Student: Which surface does the binder cover? The target is a resolvase/invertase-type recombinase catalytic domain-containing protein from Alphaproteobacteria.

Its sequence: MTRAAIYARYSSDRQRDASLEDQMRVCQDRAEREGWTVTTCFGDRAISGASLLRKGLQDLIAEATAGRIEIVLTEALDRLNRDQADVATIYKQLSFAGVRIVTLSEG

The starting minibinder, 65 residues long: DELESHIELYKKNPDTMAPSFVREIVLDFLSPEERRAFSRAVLENAPPERAEELAREILKGLAEQ

A model of the two together, with the target as the first chain:
């Protein structure tokens, strides 16, 4: 049994980003196709210039380091963070815990 | 419009949506009436073992307004 967590980021720029419901739906559909069990869904609001705490992302990393998931499902890498340096750090933390990041924008 | 969509999202995922995620959705509503309606729907549909933590997270978010 492969356990997955979904991570969604609720964007203030709704004209550019998929709705929260759409992000959840496409991630859940992918997990069903792969036979992965979604155990938890985490998410954060995207607040212009002010999102200093990403409690959902922190909870996701804690879940990964506790060994309770093998997959992080998210629509695109920029849901995890907009800053390249932070994405690389998150990738390293998840990879060290043995967790793969799967994005739906990959073909 | 978004209120009903978010309530339906929770109803479909009551076992898996993290309490911190629910709190974020509550705080995204501009209208206090919508925040209360969403919060009520969540607590009415939450698994019993998660209800206290959900209530605590929602109350914390609302108090910070």
């Amino acid at each position: 049994m492969t356990r997955a967590a979904i991570y969604a980021r609720y964007s203030s720029d709704r004209q550019r980003d998929a709705s929260l419901e759409d992000q959840m739906r496409v991630c859940q559909d992918r997990a069903e196709r792969e036979g992965w069990t979604v155990t938890t869904c985490f998410g954060d609001r995207a607040i212009s210039g002010a999102s200093l705490l990403r409690k959902g992302l922190q909870d996701l990393i804690a879940e990964a380091t506790a060994g309770r998931i093998e997959i992080v499902l998210t629509e695109a890498l920029d849901r995890l963070n907009r800053d390249q340096a932070d994405v690389a750090t998150i990738y390293k933390q998840l990879s060290f815990a043995g967790v793969r990041i799967v994005t739906l924008s990959e073909g | 419009d978004e209120l009903e969509s978010h309530i339906e999202l929770y109803k479909k995922n009551p076992d898996t949506m993290a309490p911190s995620f629910v709190r974020e959705i509550v705080l995204d509503f501009l209208s206090p009436e919508e925040r209360r309606a969403f919060s009520r729907a969540v607590l009415e549909n939450a698994p019993p073992e998660r209800a206290e933590e959900l209530a605590r997270e929602i109350l914390k978010g609302l108090a910070e307004q």

Tutor: It covers a hydrophobic patch around target Leu20 and Met24, the strand through Cys41, and a polar rim including Tyr10, Glu21 and Arg45. The binder uses its first two helices and the loop between them. All structures and outcomes here come from computation, not measurement. Each variant is built on the template, the best design so far, and replaces it only by doing better.

Student: Is S20Y/A37E binding stronger or weaker?

Tutor: Much weaker, as predicted. Binder Ser20, in helix 2, touches target Lys55 and hydrogen-bonds to Asp59, while binder Ala37, in helix 3, makes no lasting contact. Tyrosine may be too bulky, but the variant cannot be placed reliably.

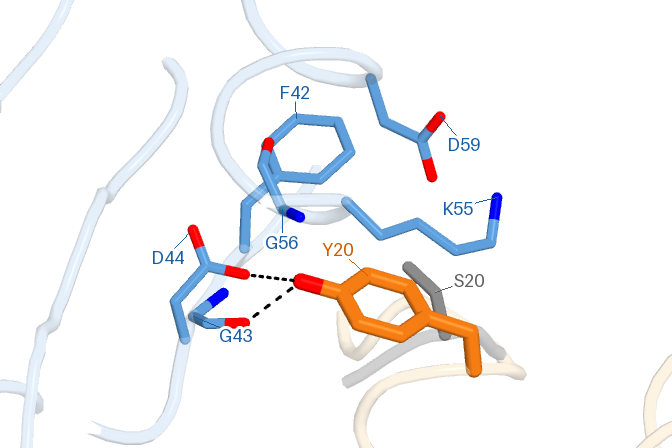
S20Y near target Lys55 and Asp59, with the old side chain gray, the new one orange and target residues blue. Each close-up shows one of several predicted models, with close polar atoms joined by dashes; the text counts only contacts that most of the models share.

Student: Does A18R/L27V impair binding?

Tutor: Yes, severely in the prediction, leaving no dependable arrangement. The binder's loop residue Ala18 pairs backbones with target Cys41 and touches Phe42, where arginine may not fit. Shortening binder Leu27 could also cost its contact with target Arg45.

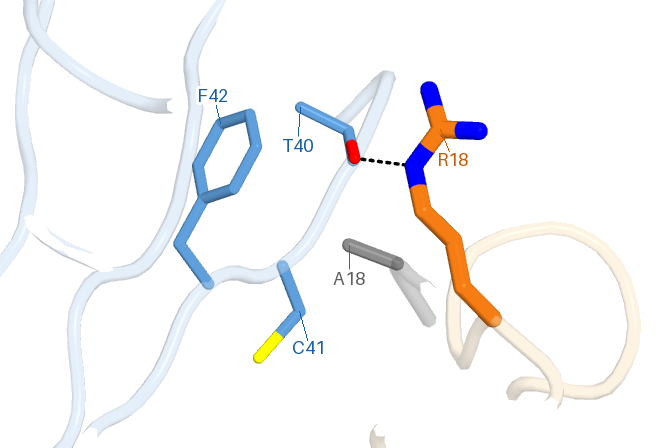
A18R beside target Cys41 and Phe42.

Student: How would you describe the impact of H6W/F21V?

Tutor: Strongly negative, by prediction. Binder His6, in helix 1, hydrogen-bonds to target Glu21, and binder Phe21, in helix 2, spans target Leu20, Met24 and the strand. The new geometry is uncertain, but tryptophan may forfeit the bonding and valine may reach too little of the patch.

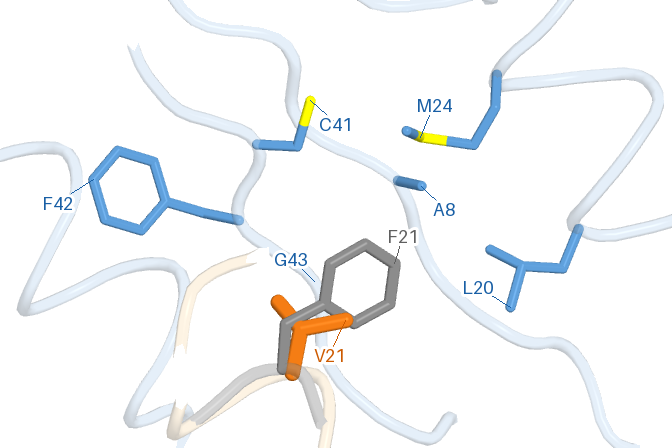
F21V, overlaid on the template's pose, near target Leu20, Met24 and Phe42.

Student: Does E24N/D28Y retain less affinity than the template?

Tutor: Yes, far less predicted affinity. In helix 2, binder Glu24 gives up its salt bridge to target Arg45, and asparagine bonds to target Gly43 and Asp44 instead. Tyrosine loses binder Asp28's hydrogen bond to target Tyr10. Removing both acids beside an arginine may be costly.

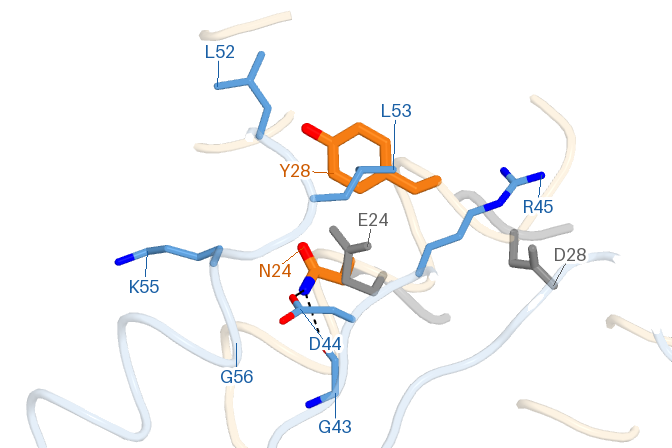
E24N/D28Y near target Gly43, Asp44 and Arg45.

Student: Does T16L/I25E help or hurt?

Tutor: It hurts modelled binding badly, and no clear placement emerges. Binder Thr16 lies against target Thr39 and pairs backbones with Cys41. Binder Ile25 rests on target Leu20, probably a poor neighbor for a charged glutamate.

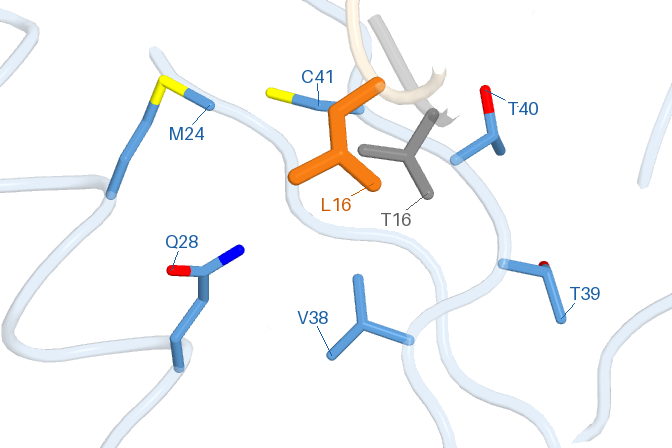
T16L beside target Thr39 and Cys41.

Student: Which word fits H6R/E24Q binding, stronger or weaker?

Tutor: Stronger, the prediction says, so this becomes the template. Binder Arg6 replaces histidine's hydrogen bonds to target Glu21 with a salt bridge. Binder Gln24 still touches target Arg45 without putting a negative charge beside Asp44, and binder Asp28 takes over the salt bridge to that arginine. Better charge matching is plausible, though neither substitution is tested alone.

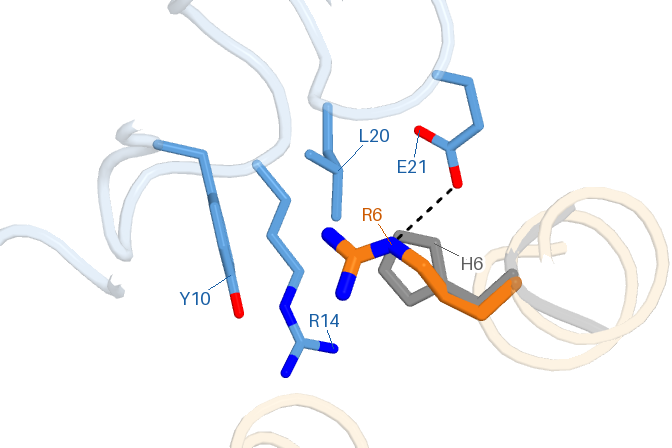
H6R near target Arg14, Leu20 and Glu21.

Student: Is binding impaired by E2A/F21Y?

Tutor: Yes, predicted binding falls sharply, with no trustworthy geometry. Alanine may lose binder Glu2's contact with target Arg14, while tyrosine brings a hydroxyl into the largely nonpolar surroundings of binder Phe21.

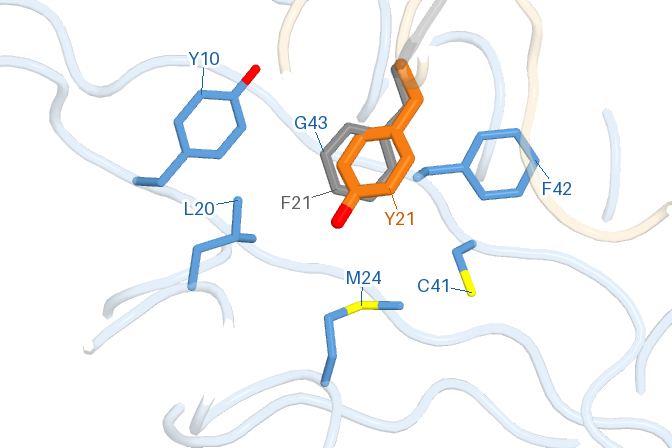
F21Y among target Tyr10, Leu20 and Met24.

Student: What impact does L9V/D28K have?

Tutor: A very negative one in the modelling, which finds no settled complex. Binder Leu9, in helix 1, reaches target Leu20, Glu21 and Met24, and valine may fall short. Lysine reverses binder Asp28's charge, probably repelling target Arg45.

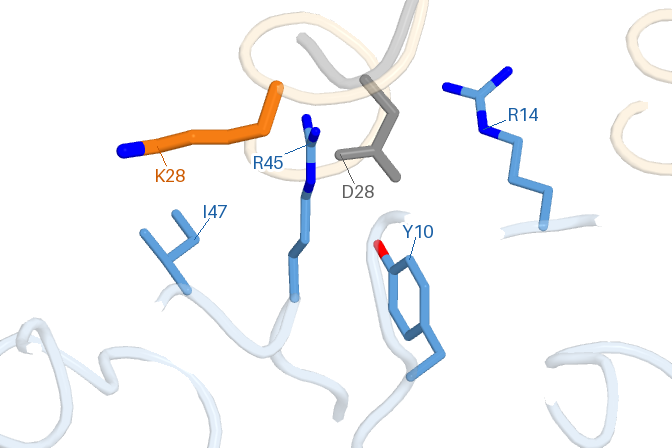
D28K, overlaid on the template's pose, near target Tyr10 and Arg45.

Student: Does A18V/D28W hold less affinity than the template?

Tutor: Yes, much less is expected, and its placement is unresolved. Tryptophan cannot keep binder Asp28's salt bridge to target Arg45, and valine may crowd the loop against target Phe42.

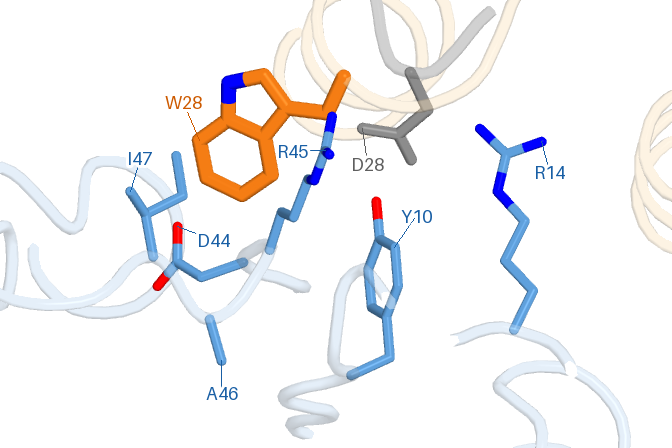
D28W, overlaid on the template's pose, beside target Tyr10 and Arg45.

Student: And L9D/N13Q, help or hurt?

Tutor: It hurts greatly, with no reliable complex predicted. Aspartate puts charge where binder Leu9 meets the hydrophobic patch. Lengthening the binder's loop residue Asn13 may also upset its hydrogen bond to target Gln28.

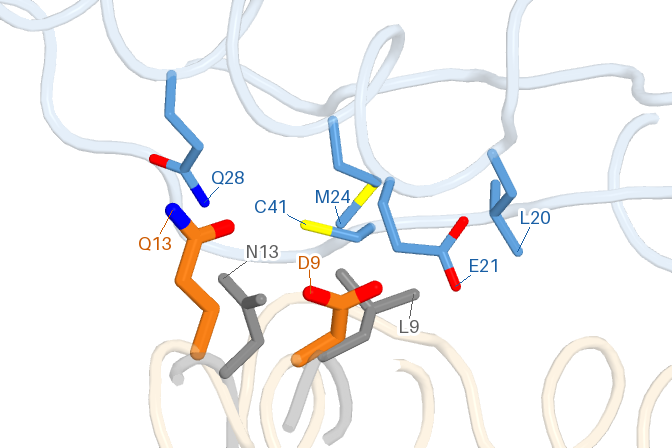
L9D/N13Q, overlaid on the template's pose, near target Leu20, Met24 and Gln28.

Student: Stronger or weaker with R6T/F29D?

Tutor: Far weaker as computed, with the docking left uncertain. Threonine cannot reproduce binder Arg6's salt bridge to target Glu21. Binder Phe29 only grazes target Arg14, though replacing it might disturb the binder's own fold.

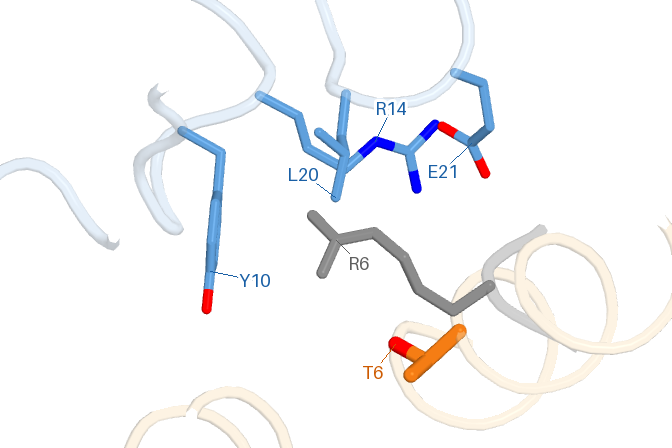
R6T near target Leu20 and Glu21.

Student: Does S5R/A18S impair binding?

Tutor: Yes, heavily, and the prediction yields no convincing fit. Binder Ser5 hydrogen-bonds to target Glu21, a spacing that may not suit long arginine. Serine adds polarity where binder Ala18 meets target Phe42.

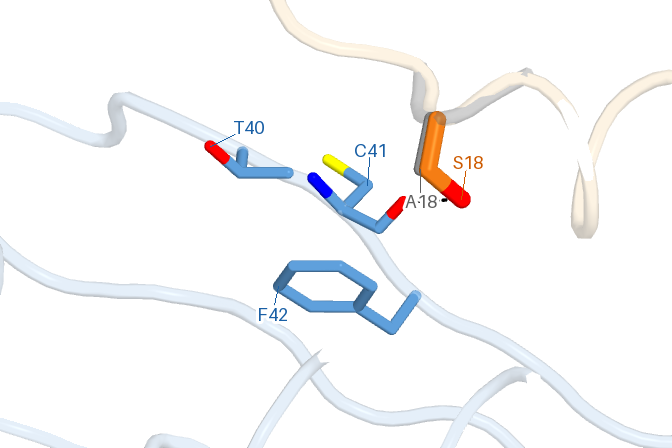
A18S beside target Cys41 and Phe42.

Student: How would you describe the effect of T16N/Q24D?

Tutor: Strongly negative for predicted binding. Binder Asn16 keeps the backbone bond to target Cys41 but loses threonine's contact with Thr39. Binder Asp24 returns negative charge beside target Asp44, and binder Asp28 loses its hydrogen bond to target Tyr10. Any of these could contribute.

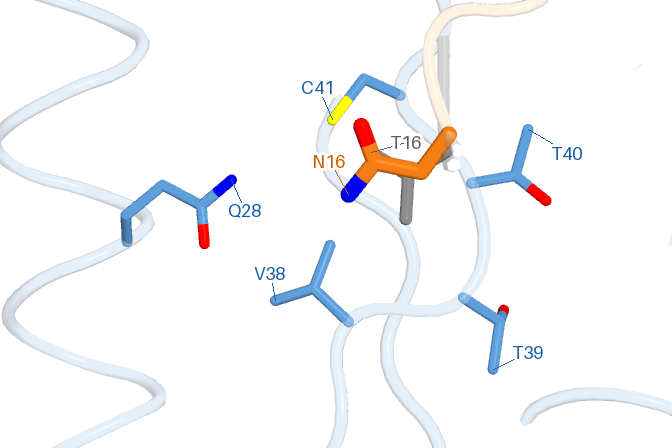
T16N near target Thr39 and Cys41.

Student: Does S5R/V26A keep less affinity than the template?

Tutor: Yes, far less, as modelled. Binder Arg5 loses serine's hydrogen bond to target Glu21 and finds no lasting partner, despite the opposite charges. Binder position 26 makes no steady contact before or after, so any effect there is presumably indirect.

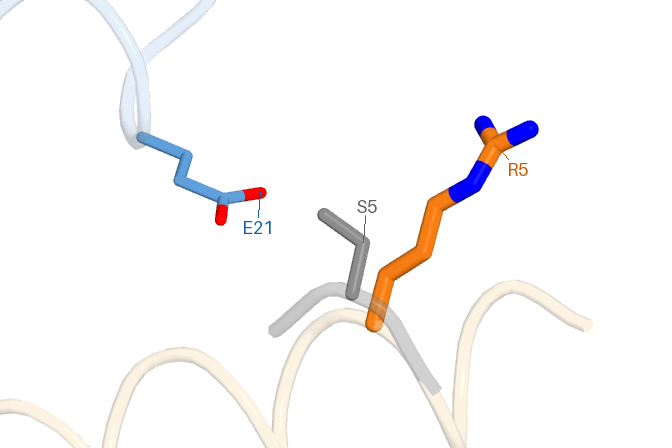
S5R with target Glu21.

Student: Does D15G/T16I help or hurt?

Tutor: It hurts predicted binding, plainly but not drastically. Binder Ile16 keeps the backbone bond and touches more of the strand, target Val38 through Cys41, while binder position 15 still only brushes target Thr39. The added contact doesn't explain the loss. Glycine may loosen the loop, and binder Phe21 loses touch with target Met24.

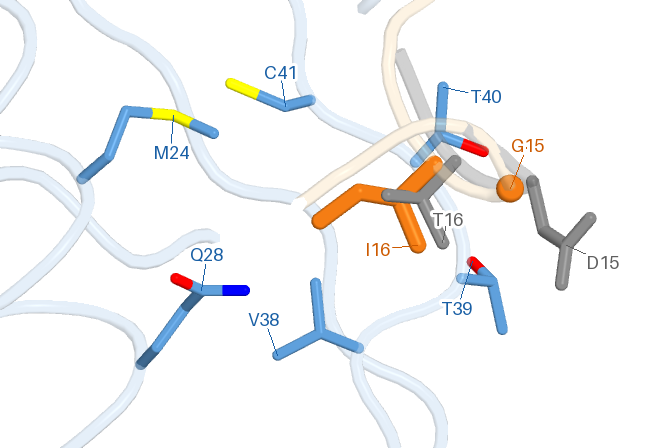
D15G/T16I along target Val38 through Cys41.

Student: Is F21M/I25K stronger or weaker?

Tutor: Much weaker by prediction, without a well-defined complex. Methionine replaces binder Phe21's broad ring with a flexible chain, and lysine brings charge to where binder Ile25 meets target Leu20. Either could spoil the hydrophobic center.

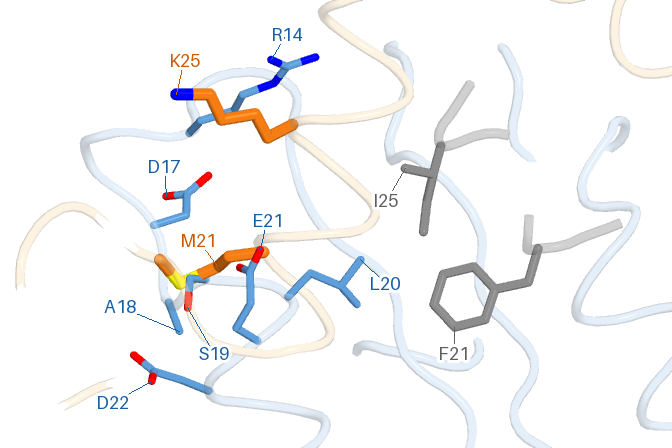
F21M/I25K, overlaid on the template's pose, near target Leu20 and Glu21.

Student: Does E2R/L9Y impair binding?

Tutor: Yes, a large loss is computed, and the binder's position is unclear. Arginine at binder position 2 may repel target Arg14, and tyrosine may overfill binder Leu9's space by target Leu20 and Met24.

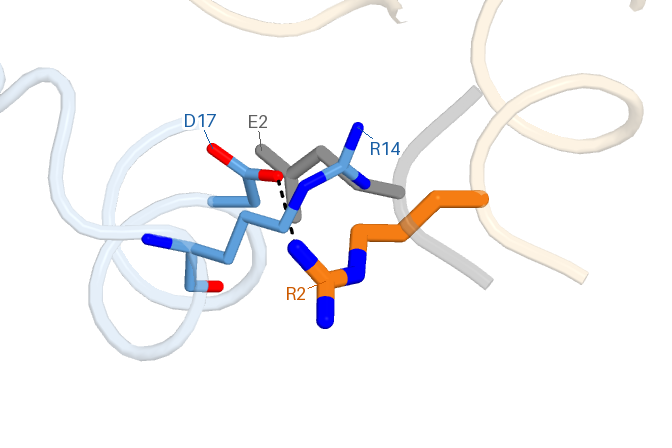
E2R near target Arg14 and Asp17.

Student: What is the impact of E2R/I25M?

Tutor: Very negative, in the prediction. Binder Arg2 leaves target Arg14 and only skims Glu21. Binder Met25 scarcely reaches target Leu20, which also loses contact with binder Arg6 and Leu9. Uncovering that leucine may explain part of the drop.

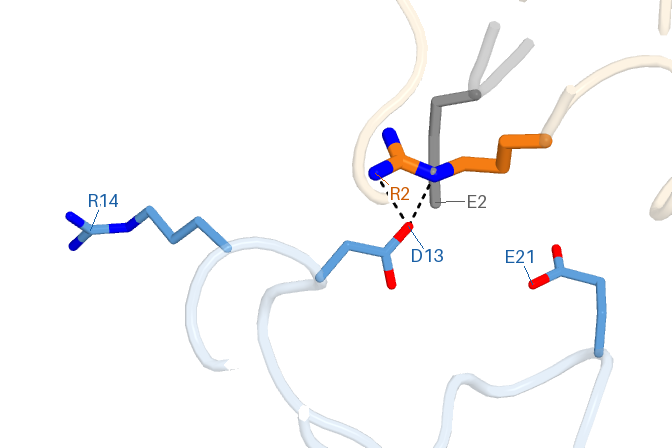
E2R near target Arg14 and Glu21.

Student: Does D1S/F21L retain less affinity than the template?

Tutor: No, it is predicted to hold more, and it becomes the template. Binder position 1 has no stable contact either way. Binder Leu21 touches just target Leu20 and Gly43, giving up the ring's contacts with Tyr10, Met24, Cys41 and Phe42. Meanwhile binder Asn13 reaches target Met24, and binder Asp28 settles against target Arg45. Leucine may let its neighbors fit better, but the contacts don't establish that, and the two substitutions aren't separated.

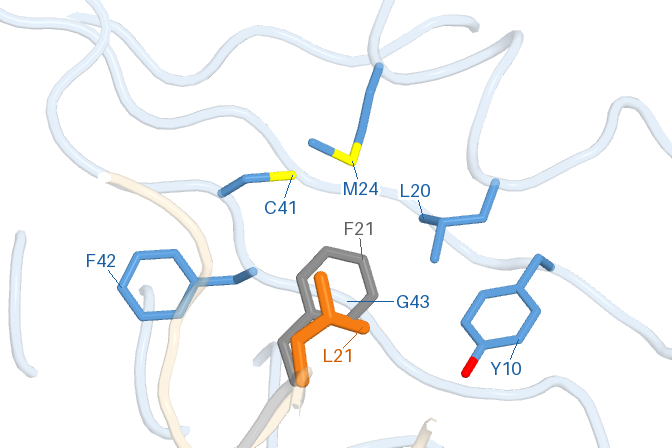
F21L among target Leu20, Met24 and Gly43.

Student: Which design is best overall?

Tutor: The one carrying D1S/H6R/F21L/E24Q, predicted to bind far better than the start, with a confidently modelled interface.

Its sequence: SELESRIELYKKNPDTMAPSLVRQIVLDFLSPEERRAFSRAVLENAPPERAEELAREILKGLAEQ

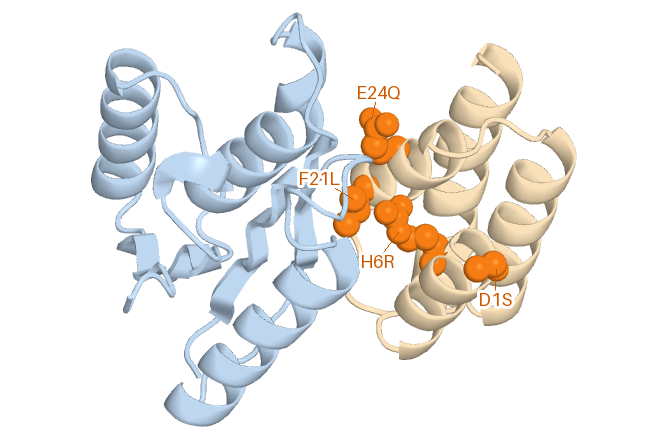
The final complex, with the target pale blue, the binder pale orange and the D1S/H6R/F21L/E24Q side chains as orange spheres.

Student: So what does this target want from a binder?

Tutor: The predictions favor a nonpolar center, with binder Leu9, Leu21 and Ile25 around target Leu20. Beside it, they favor compact loop residues, binder Thr16 and Ala18, whose backbones pair with target Cys41.

At the rim, they favor matched polar partners: binder Ser5 and Arg6 for target Glu21, binder Asn13 for target Gln28, binder Ser20 for target Asp59, and binder Asp28 for target Tyr10 and Arg45. Neutral glutamine suits binder position 24, near target Asp44.

They argue against charge at binder positions 9 and 25, extra bulk at 5, 18 and 20, an acid at 24, and losing the acid at 28. Since the substitutions all come in pairs, each single-position preference remains an inference.